# Reading a Nanobody Interface on a Peptidylprolyl Isomerase

## The surface under the binder

The surface covered by this binder was rich in aromatic and other nonpolar side chains, with charged residues scattered among them. It belonged to a peptidylprolyl isomerase, an enzyme that helps the peptide bonds preceding proline switch between their cis and trans forms. The binder was a nanobody, a single antibody domain that meets its target mainly through three loops, CDR1, CDR2 and CDR3. Every structure and every change in binding described here came from a computational model's assessment of predicted interfaces; nothing was measured.

Target sequence: MATELKKEIIKEGNKTDKPQNGDTVTMEYTGWLFEEGEEKNRGKQFDSSVGRGDFETKIGVGRVIQGWDQGVPTMTLGERAVLTIPGKMAYGDRGFPGLIPPNATLIFEVELKGINNKRA

Starting nanobody sequence: QVQLVESGGGLVQAGGSLRLSCAASGFTIGYSDSYWYRQAPGKEREWVAAIMGLRGPTRYADSVKGRFTISRDNAKNTVYLQMNSLKPEDTAVYYCNVPANRDGKTTVDYWGQGTQVTVSA

The predicted pose of the binder on its target:
Amino acid sequence: MATELKKEIIKEGNKTDKPQNGDTVTMEYTGWLFEEGEEKNRGKQFDSSVGRGDFETKIGVGRVIQGWDQGVPTMTLGERAVLTIPGKMAYGDRGFPGLIPPNATLIFEVELKGINNKRA
Amino acid sequence: QVQLVESGGGLVQAGGSLRLSCAASGFTIGYSDSYWYRQAPGKEREWVAAIMGLRGPTRYADSVKGRFTISRDNAKNTVYLQMNSLKPEDTAVYYCNVPANRDGKTTVDYWGQGTQVTVSA
């Protein structure tokens, strides 16, 4: 079980353009429950933008879970990464009914497709 | 000044429909999970429906599944609860709830004032 946020890069970005707090990021993502022993530690998928249009949000300002607010600003434009997010930086003690248990560690595969008007 | 304001309650006959609204001001609702709860006289507050942030799915209590639909309109910063096939057992004050995590160490829950739904036999 992860006790801290971890990021593993699976496709390098441009290594120069990173989101700053308050920037609008354009993301593709898929989220799973962390489940040790499953393939790539990916249990049940609970959400994805794939096939539903890219997701846009301001980053670093508390509009998404803390694991995104801390993890996404470390990415560069075009980067694809896996974020392993401990429950305290995600849905915490509350979880989400029927989908995310209390204190669940999450895995997100994310791709940073845009920062404000810039695109990968 | 963060505020949640519920509206759309009222008196309706069994089998009828109502649409509740929860308008948020002072923050953007569409990136947060949003919940509807209800509290009937003499009973504890119970969860009714939830919609996850991002592109996320919806979830419902068994007692309302198939009859109620939660939705969100980000342009209007509003969460809705469409209530169909209402039963007298649905009579309650309905509350909108949006948890907010401001710094990862402190969770601030926002609650509306509630809106009364009364379903007559």
């Amino acid at each position: 079980m992860a006790t801290e946020l971890k990021k593993e890069i699976i496709k390098e970005g441009n290594k120069t353009d990173k989101p700053q707090n308050g920037d609008t990021v354009t993301m593709e993502y898929t989220g799973w429950l962390f489940e040790e022993g499953e393939e790539k530690n990916r249990g049940k998928q609970f959400d994805s933008s794939v096939g539903r249009g890219d997701f846009e949000t301001k980053i670093g300002v508390g509009r998404v879970i803390q694991g995104w607010d801390q993890g996404v600003p470390t990415m560069t434009l075009g980067e694809r990464a896996v974020l392993t997010i401990p429950g305290k930086m995600a849905y915490g003690d509350r979880g989400f009914p029927g989908l995310i248990p209390p204190n669940a560690t999450l895995i997100f595969e994310v791709e940073l497709k845009g920062i404000n008007n810039k695109r990968a | 000044q963060v505020q949640l304001v519920e509206s759309g309650g009222g008196l309706v006959q069994a089998g009828g429909s109502l649409r509740l609204s929860c308008a948020a001001s002072g923050f953007t609702i569409g990136y947060s999970d949003s919940y509807w709860y209800r509290q009937a006289p003499g009973k504890e507050r119970e969860w009714v429906a939830a919609i996850m942030g991002l592109r996320g799915p919806t979830r419902y209590a068994d007692s309302v599944k198939g009859r109620f639909t939660i939705s969100r309109d980000n342009a209007k910063n509003t969460v809705y609860l469409q209530m169909n096939s209402l039963k007298p057992e649905d009579t309650a004050v309905y509350y909108c709830n949006v948890p907010a995590n401001r710094d990862g160490k402190t969770t601030v829950d926002y609650w509306g004032q509630g809106t009364q739904v009364t379903v007559s036999a």

Numbers run sequentially along each chain, so they do not follow an antibody numbering scheme.

In the starting design, CDR2 covered much of the nonpolar surface. Binder Met52 lay against target Phe46, Tyr91, Phe96, Leu99 and Ile100, while binder Leu54 sat against target Tyr29, Phe55 and Phe108. In CDR1, binder Tyr31 touched target Phe55 and Thr57, and binder Asp33 touched target Tyr91 and Phe96. Target Arg94 was the main polar anchor: binder Tyr37 and Asn97 hydrogen-bonded to it, and binder Asp109 formed a salt bridge with it.

## CDR1 beside Phe55, Tyr91 and Phe96

The first mutant paired a CDR1 substitution with one in CDR3: p.Tyr31Asn + p.Gly104Thr. It was predicted to bind more tightly than the starting design, and so became the parent sequence. Asn31 still touched target Phe55 but exchanged packing against target Thr57 for a hydrogen bond to it. Thr104 settled against target Gly60 and Asp69, where Gly104 had only brushed target Gln66 and Lys88. Since the two changes arrived together, neither could be credited alone.

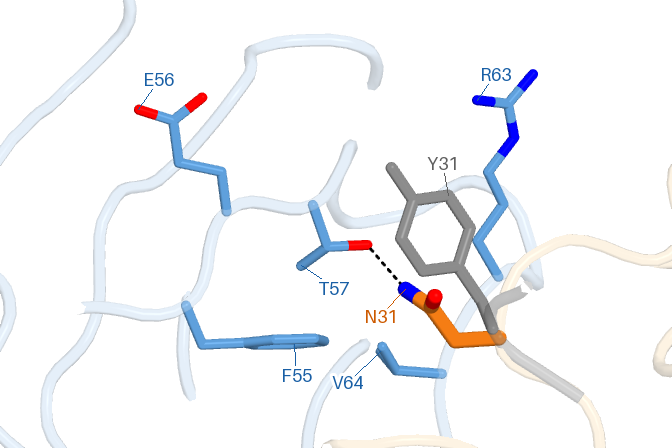
The p.Tyr31Asn substitution near target Phe55, Thr57, Arg63 and Val64, with the old side chain in gray, the new one in orange and the target's residues in blue. Only one of the repeated predictions is pictured each time, with dashes for its possible hydrogen bonds; the text goes by what most predictions agree on, which may be fewer bonds.

The next mutant carried p.Asp33Pro, also in CDR1. Tighter binding was predicted again, and the substitution was kept in the parent sequence. Both the old and the new residue lay against target Tyr91 and Phe96, so the partners did not change. What changed was the chemistry: a negative charge gave way to an uncharged, largely nonpolar side chain, which probably suited two aromatic neighbors better. Some nearby contacts were lost, including the hydrogen bond from binder Asn31 to target Thr57.

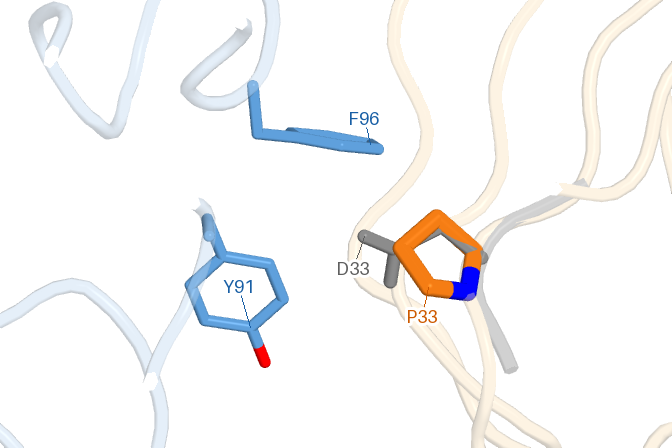
The p.Asp33Pro substitution beside target Tyr91 and Phe96.

Position 31 was then returned to its original residue with p.Asn31Tyr, leaving Pro33 in place. This mutant was predicted to bind much more weakly, and the parent sequence stayed as it was. Tyr31 kept the parent's packing on target Phe55 and Val64 and its backbone hydrogen bond with target Arg63, and even added contact with Thr57. Elsewhere, binder Arg59 lost its packing on target Leu99, and the backbone of binder Lys105 lost a hydrogen bond to target Gln66. These losses may have contributed, but the local contacts did not account for so large a drop.

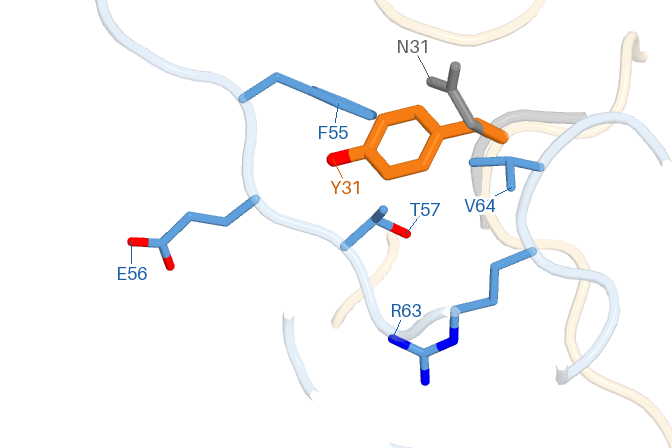
The p.Asn31Tyr substitution near target Phe55, Thr57, Arg63 and Val64.

## CDR3 around Arg94 and Gln66

In CDR3, p.Pro99Ile was tested alone. The prediction was much weaker binding, and the substitution was not carried forward. Ile99 actually packed against target Arg94, which Pro99 had approached only loosely. Meanwhile, binder Pro33 lost its contact with target Phe96, and binder Arg59 lost its contact with target Pro97. The contact changes were mixed and did not clearly explain the result.

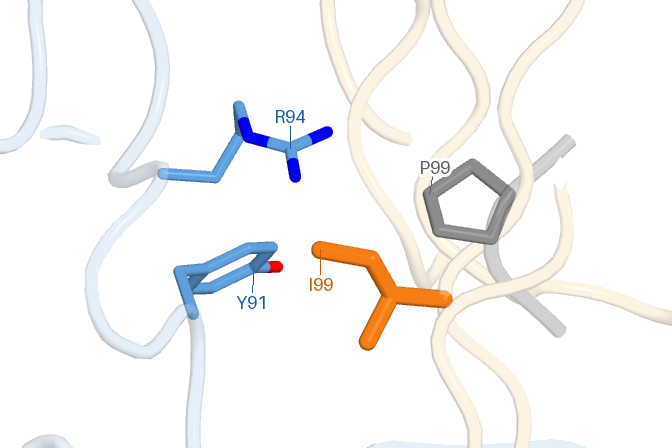
The p.Pro99Ile substitution near target Tyr91 and Arg94.

Another mutant combined four substitutions in CDR1 and CDR2: p.Asn31His + p.Ser32Asn + p.Gly56Ala + p.Arg59Leu. It was predicted to bind more weakly than the parent sequence, which was retained. His31 preserved the contacts of Asn31, Asn32 gained a hydrogen bond to the backbone of target Gly62, and Ala56 gained a backbone hydrogen bond to target Asp47 as well as packing on it. Leu59 removed a positive charge from the vicinity of target Lys44 but gave up contact with target Pro97. Binder Tyr37 also lost its hydrogen bond to target Arg94. The four effects could not be separated.

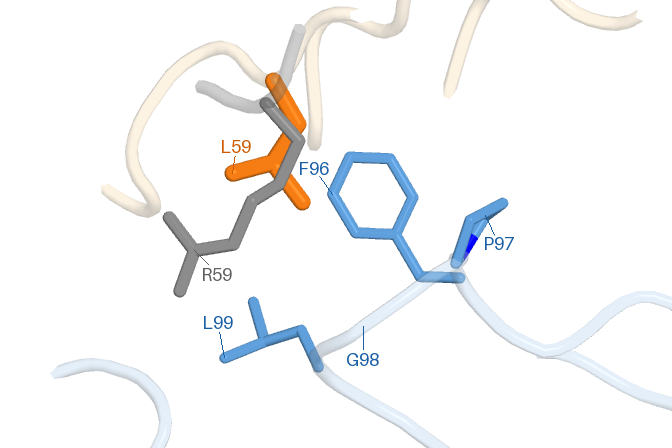
The p.Arg59Leu substitution near target Phe96, Pro97, Gly98 and Leu99.

Farther along CDR3 came p.Lys105Tyr. It, too, was expected to bind more weakly, and the parent sequence did not change. Tyr105 packed on target Gln66, Gln70 and Met89 and hydrogen-bonded to Gln70, but the backbone hydrogen bond that Lys105 had made to target Gln66 disappeared. The larger aromatic side chain found new partners, yet these perhaps did not make up for that loss.

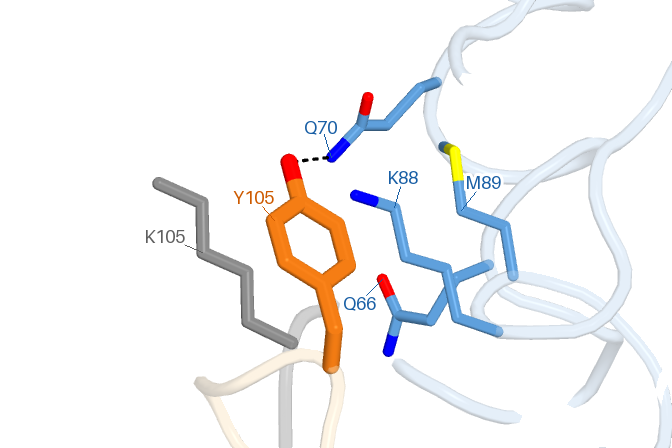
The p.Lys105Tyr substitution near target Gln66, Gln70, Lys88 and Met89.

Isoleucine returned at position 99 alongside a second CDR3 substitution, p.Pro99Ile + p.Asp103Asn. Predicted binding was much weaker, so neither change was kept. Ile99 again packed on target Arg94, while Asn103 lost the slight contact that Asp103 had made with target Gly62. As with Ile99 alone, binder Pro33 no longer touched target Phe96. The pair did not reveal what Asn103 contributed.

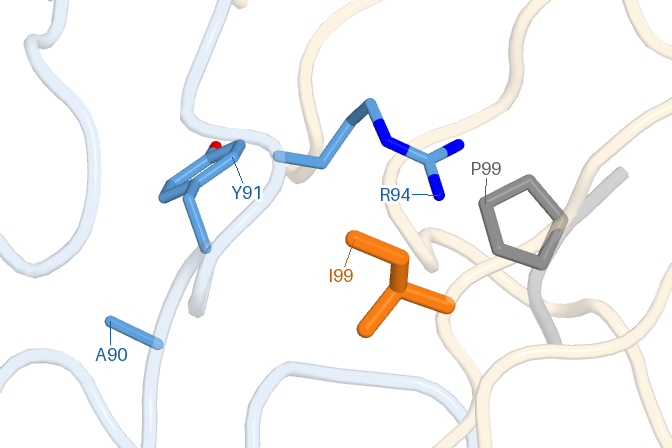
The p.Pro99Ile substitution, from the mutant that also carried p.Asp103Asn, near target Ala90, Tyr91 and Arg94.

The same isoleucine then appeared in a broader combination spanning all three loops: p.Ile29Leu + p.Ala50Gly + p.Pro99Ile + p.Thr104Gly. This mutant was predicted to bind more tightly, and all four substitutions entered the parent sequence. Ile99 now packed on both target Tyr91 and Arg94. Gly50 gave up most of the contact that Ala50 had made with target Phe96 and Pro97, and Gly104 touched its surroundings only lightly where Thr104 had packed on target Gly60 and Asp69. Position 29 had no steady target contact before or after. Binder Tyr35 gained packing on target Phe96 and a hydrogen bond to the backbone of target Gly95. Smaller side chains at 50 and 104 may have helped the loops settle, but no single change could be credited.

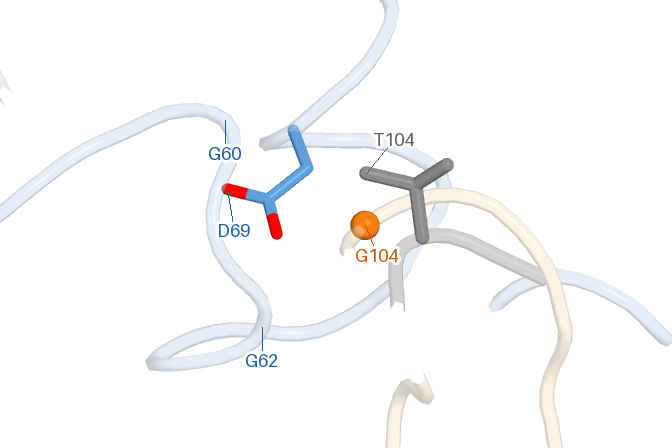
The p.Thr104Gly substitution, from the four-substitution mutant, near target Gly60, Gly62 and Asp69.

## CDR2 over Tyr29, Phe55 and Trp68

At the tip of CDR2, p.Leu54Ile exchanged one nonpolar side chain for another of the same size but different shape. The mutant was predicted to bind much more weakly, and Leu54 was retained. In the parent sequence, Leu54 packed on target Tyr29, Phe55 and Trp68; Ile54 held no steady contact with the target. The backbone hydrogen bond from binder Met52 to target Tyr91 was lost as well. Losing this nonpolar packing probably accounted for part of the decline.

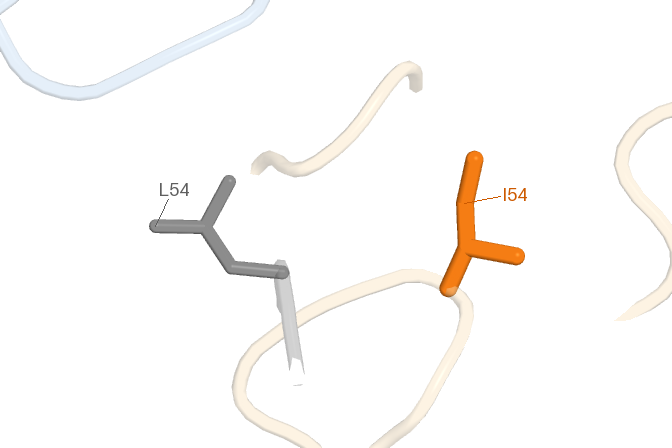
The p.Leu54Ile substitution with the old binder laid onto the new pose, where no target residue was close enough to be drawn.

A larger side chain at the same position was combined with a CDR1 change in p.Pro33Leu + p.Leu54Phe. Much weaker binding was predicted for this mutant, and the parent sequence was kept. Leu33 held on to target Tyr91 and added Phe96, but Phe54 had no steady target contact. The lost packing at 54 was a plausible contributor, although the pair did not isolate it.

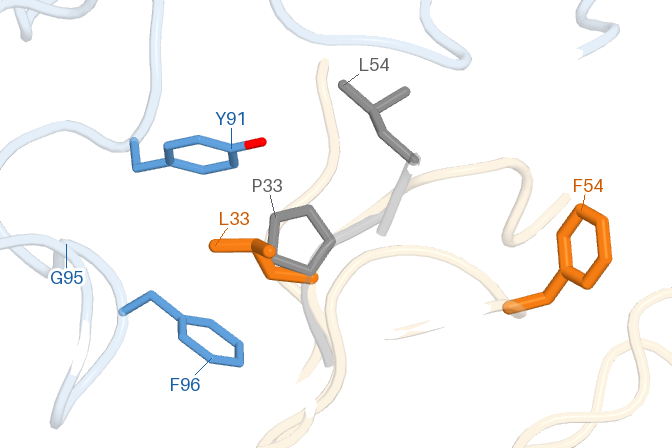
The p.Pro33Leu and p.Leu54Phe substitutions with the old binder laid onto the new pose, near target Tyr91, Gly95 and Phe96.

Next, p.Leu54Arg + p.Asn97Leu changed the polarity of two positions in opposite directions. The model again favored the parent sequence, with the mutant predicted to bind much more weakly. Arg54 kept only the packing on target Phe55, losing Tyr29 and Trp68. Leu97 packed on target Arg94 but could not replace the side-chain hydrogen bond that Asn97 had made to it. Both exchanges looked unfavorable on polarity, though their shares could not be divided.

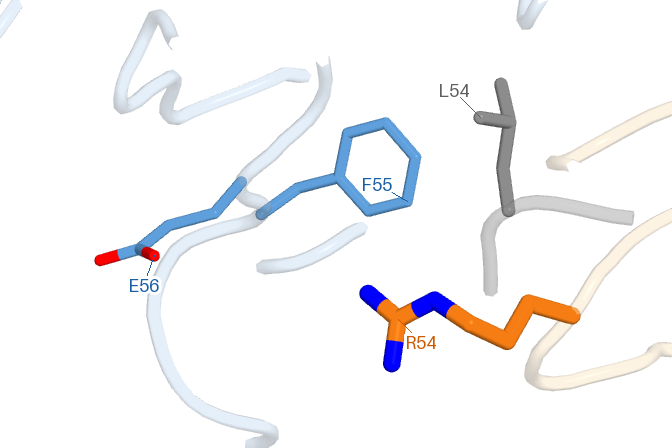
The p.Leu54Arg substitution with the old binder laid onto the new pose, near target Phe55 and Glu56.

Arg54 appeared once more within p.Gly50Tyr + p.Leu54Arg + p.Pro57Leu + p.Gly104Tyr. This mutant, too, was predicted to bind much more weakly and was not carried forward. In the parent sequence, Gly50 lay lightly near target Phe96, Pro57 packed on target Leu99, and Gly104 skirted several residues, including target Gly60 and Gln66. The model could not place the mutant reliably on the target, so its new contacts could not be interpreted.

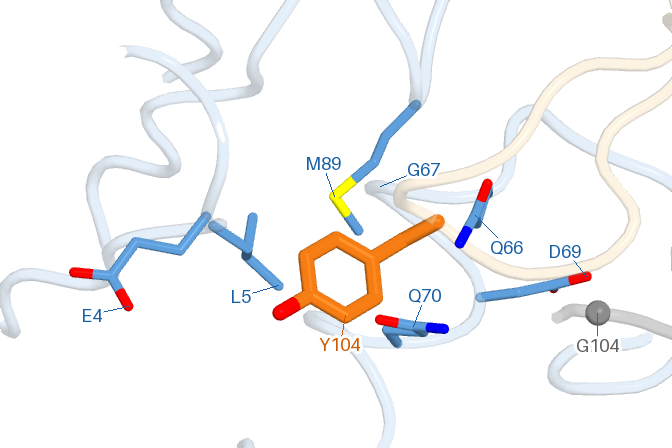
The p.Gly104Tyr substitution, with the mutant laid onto the earlier design's pose, near target Gln66, Asp69, Gln70 and Met89.

## Across the loops, from Arg94 to Asp47

Four positions in CDR1 and CDR3 changed together in p.Pro33Leu + p.Tyr35Asn + p.Ile99Pro + p.Asp103Glu. Binding was predicted to be much weaker, and the parent sequence was unchanged. Tyr35 had packed on target Arg94, Phe96 and Pro97 and hydrogen-bonded to the backbone of Gly95; Asn35 retained only a light touch on Phe96. Pro99 no longer packed on target Tyr91 and Arg94, and Glu103 had no steady contact. Leu33, by contrast, gained Phe96. Losing the large aromatic side chain at 35 may have mattered most, but the combination did not prove it.

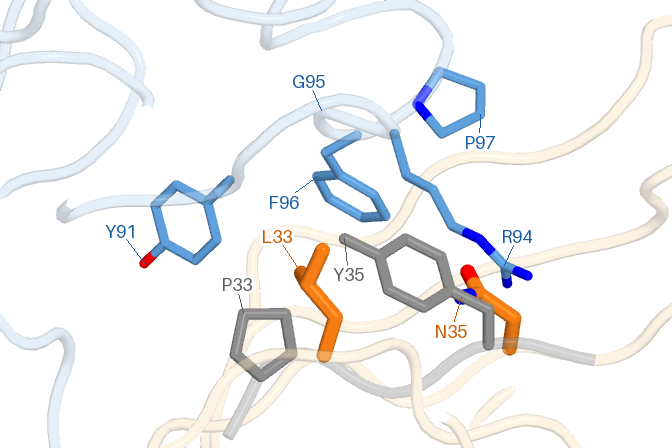
The p.Pro33Leu and p.Tyr35Asn substitutions near target Tyr91, Arg94, Gly95, Phe96 and Pro97.

In CDR1, p.Ser32Trp replaced a small polar residue with a large aromatic one. The mutant was predicted to bind much more weakly, and Ser32 stayed. Trp32 gained packing on target Arg63, Val64 and Ile65 and a hydrogen bond to the backbone of Gly62. However, binder Met52 lost its backbone hydrogen bond to target Tyr91, and binder Asn101 lost its packing on target Gly62. The bulk of tryptophan may have disturbed these neighboring contacts.

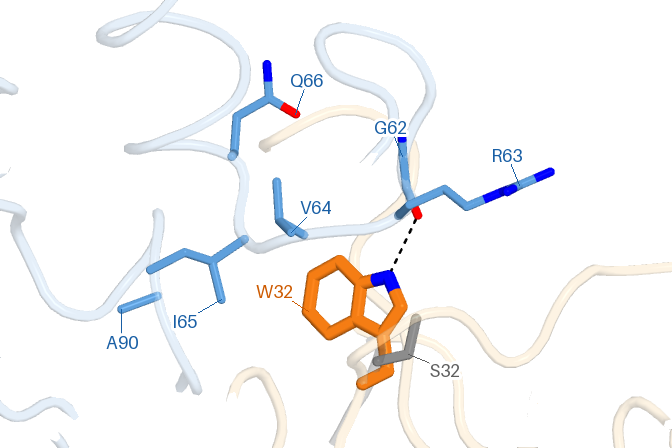
The p.Ser32Trp substitution near target Gly62, Arg63, Val64 and Ile65.

Finally, p.Met52Arg placed a positive charge in the middle of CDR2. It was predicted to bind much more weakly and was not adopted. Binder Arg52 formed a salt bridge with target Asp47 and a hydrogen bond to target Tyr91, but it lost Met52's packing on target Leu99 and Ile100 and its backbone hydrogen bond to Tyr91. The new salt bridge probably did not repay the loss of nonpolar contact.

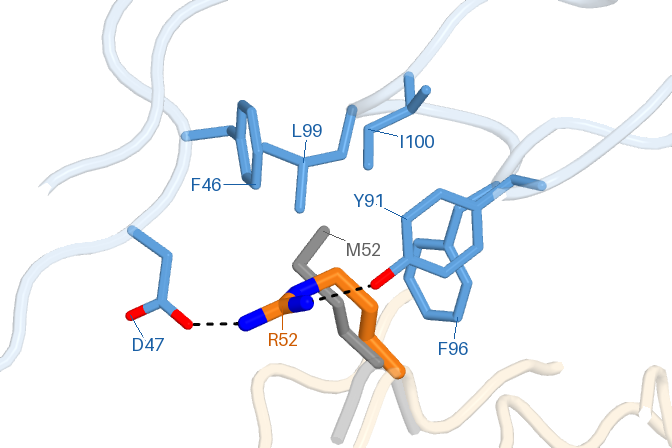
The p.Met52Arg substitution near target Phe46, Asp47, Tyr91, Phe96, Leu99 and Ile100.

## The final complex

The best design was the mutant that introduced Leu29, Gly50, Ile99 and Gly104 on top of Asn31 and Pro33. It was predicted to bind much more tightly than the starting design, in a confidently modelled pose. Position 104 had returned to its original glycine, so five residues differed from the start.

Final nanobody sequence: QVQLVESGGGLVQAGGSLRLSCAASGFTLGNSPSYWYRQAPGKEREWVAGIMGLRGPTRYADSVKGRFTISRDNAKNTVYLQMNSLKPEDTAVYYCNVIANRDGKTTVDYWGQGTQVTVSA

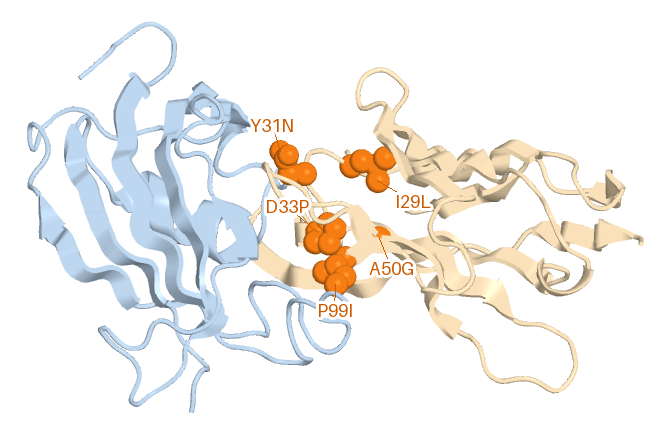
The whole final complex, with the target in pale blue, the binder in pale orange and the side chains that differ from the start shown as orange spheres.

## What this target wants from a binder

The predictions favored a nonpolar CDR2 core. Leu54 served the surface formed by target Tyr29, Phe55 and Trp68, and even isoleucine was a poor substitute; phenylalanine and arginine also fared badly, though only in combinations. Met52 suited target Phe46, Tyr91, Phe96, Leu99 and Ile100 better than arginine did, despite arginine's new salt bridge.

In CDR1, the predictions favored Asn31 over tyrosine, for reasons the contacts left unclear, and uncharged Pro33 over aspartate beside target Tyr91 and Phe96. Small Ser32 was preferred to tryptophan. An aromatic residue at 35 looked valuable, but its replacement was tested only alongside other changes.

Near target Arg94, Asn97 and Asp109 offered a hydrogen bond and a salt bridge. Keeping them was a sensible default, although Asp109 was never varied and Asn97 was changed only in a pair. Lys105 was favored over tyrosine, perhaps because its backbone hydrogen bond to target Gln66 was kept.

Position 99 taught caution: isoleucine was unfavorable alone, yet belonged to the best combination. Its value seemed to depend on its surroundings, and the roles of Gly50 and Gly104 remained unresolved. Overall, the predictions favored preserving nonpolar packing and existing hydrogen bonds, and avoiding charge or added bulk that gained new contacts at their expense.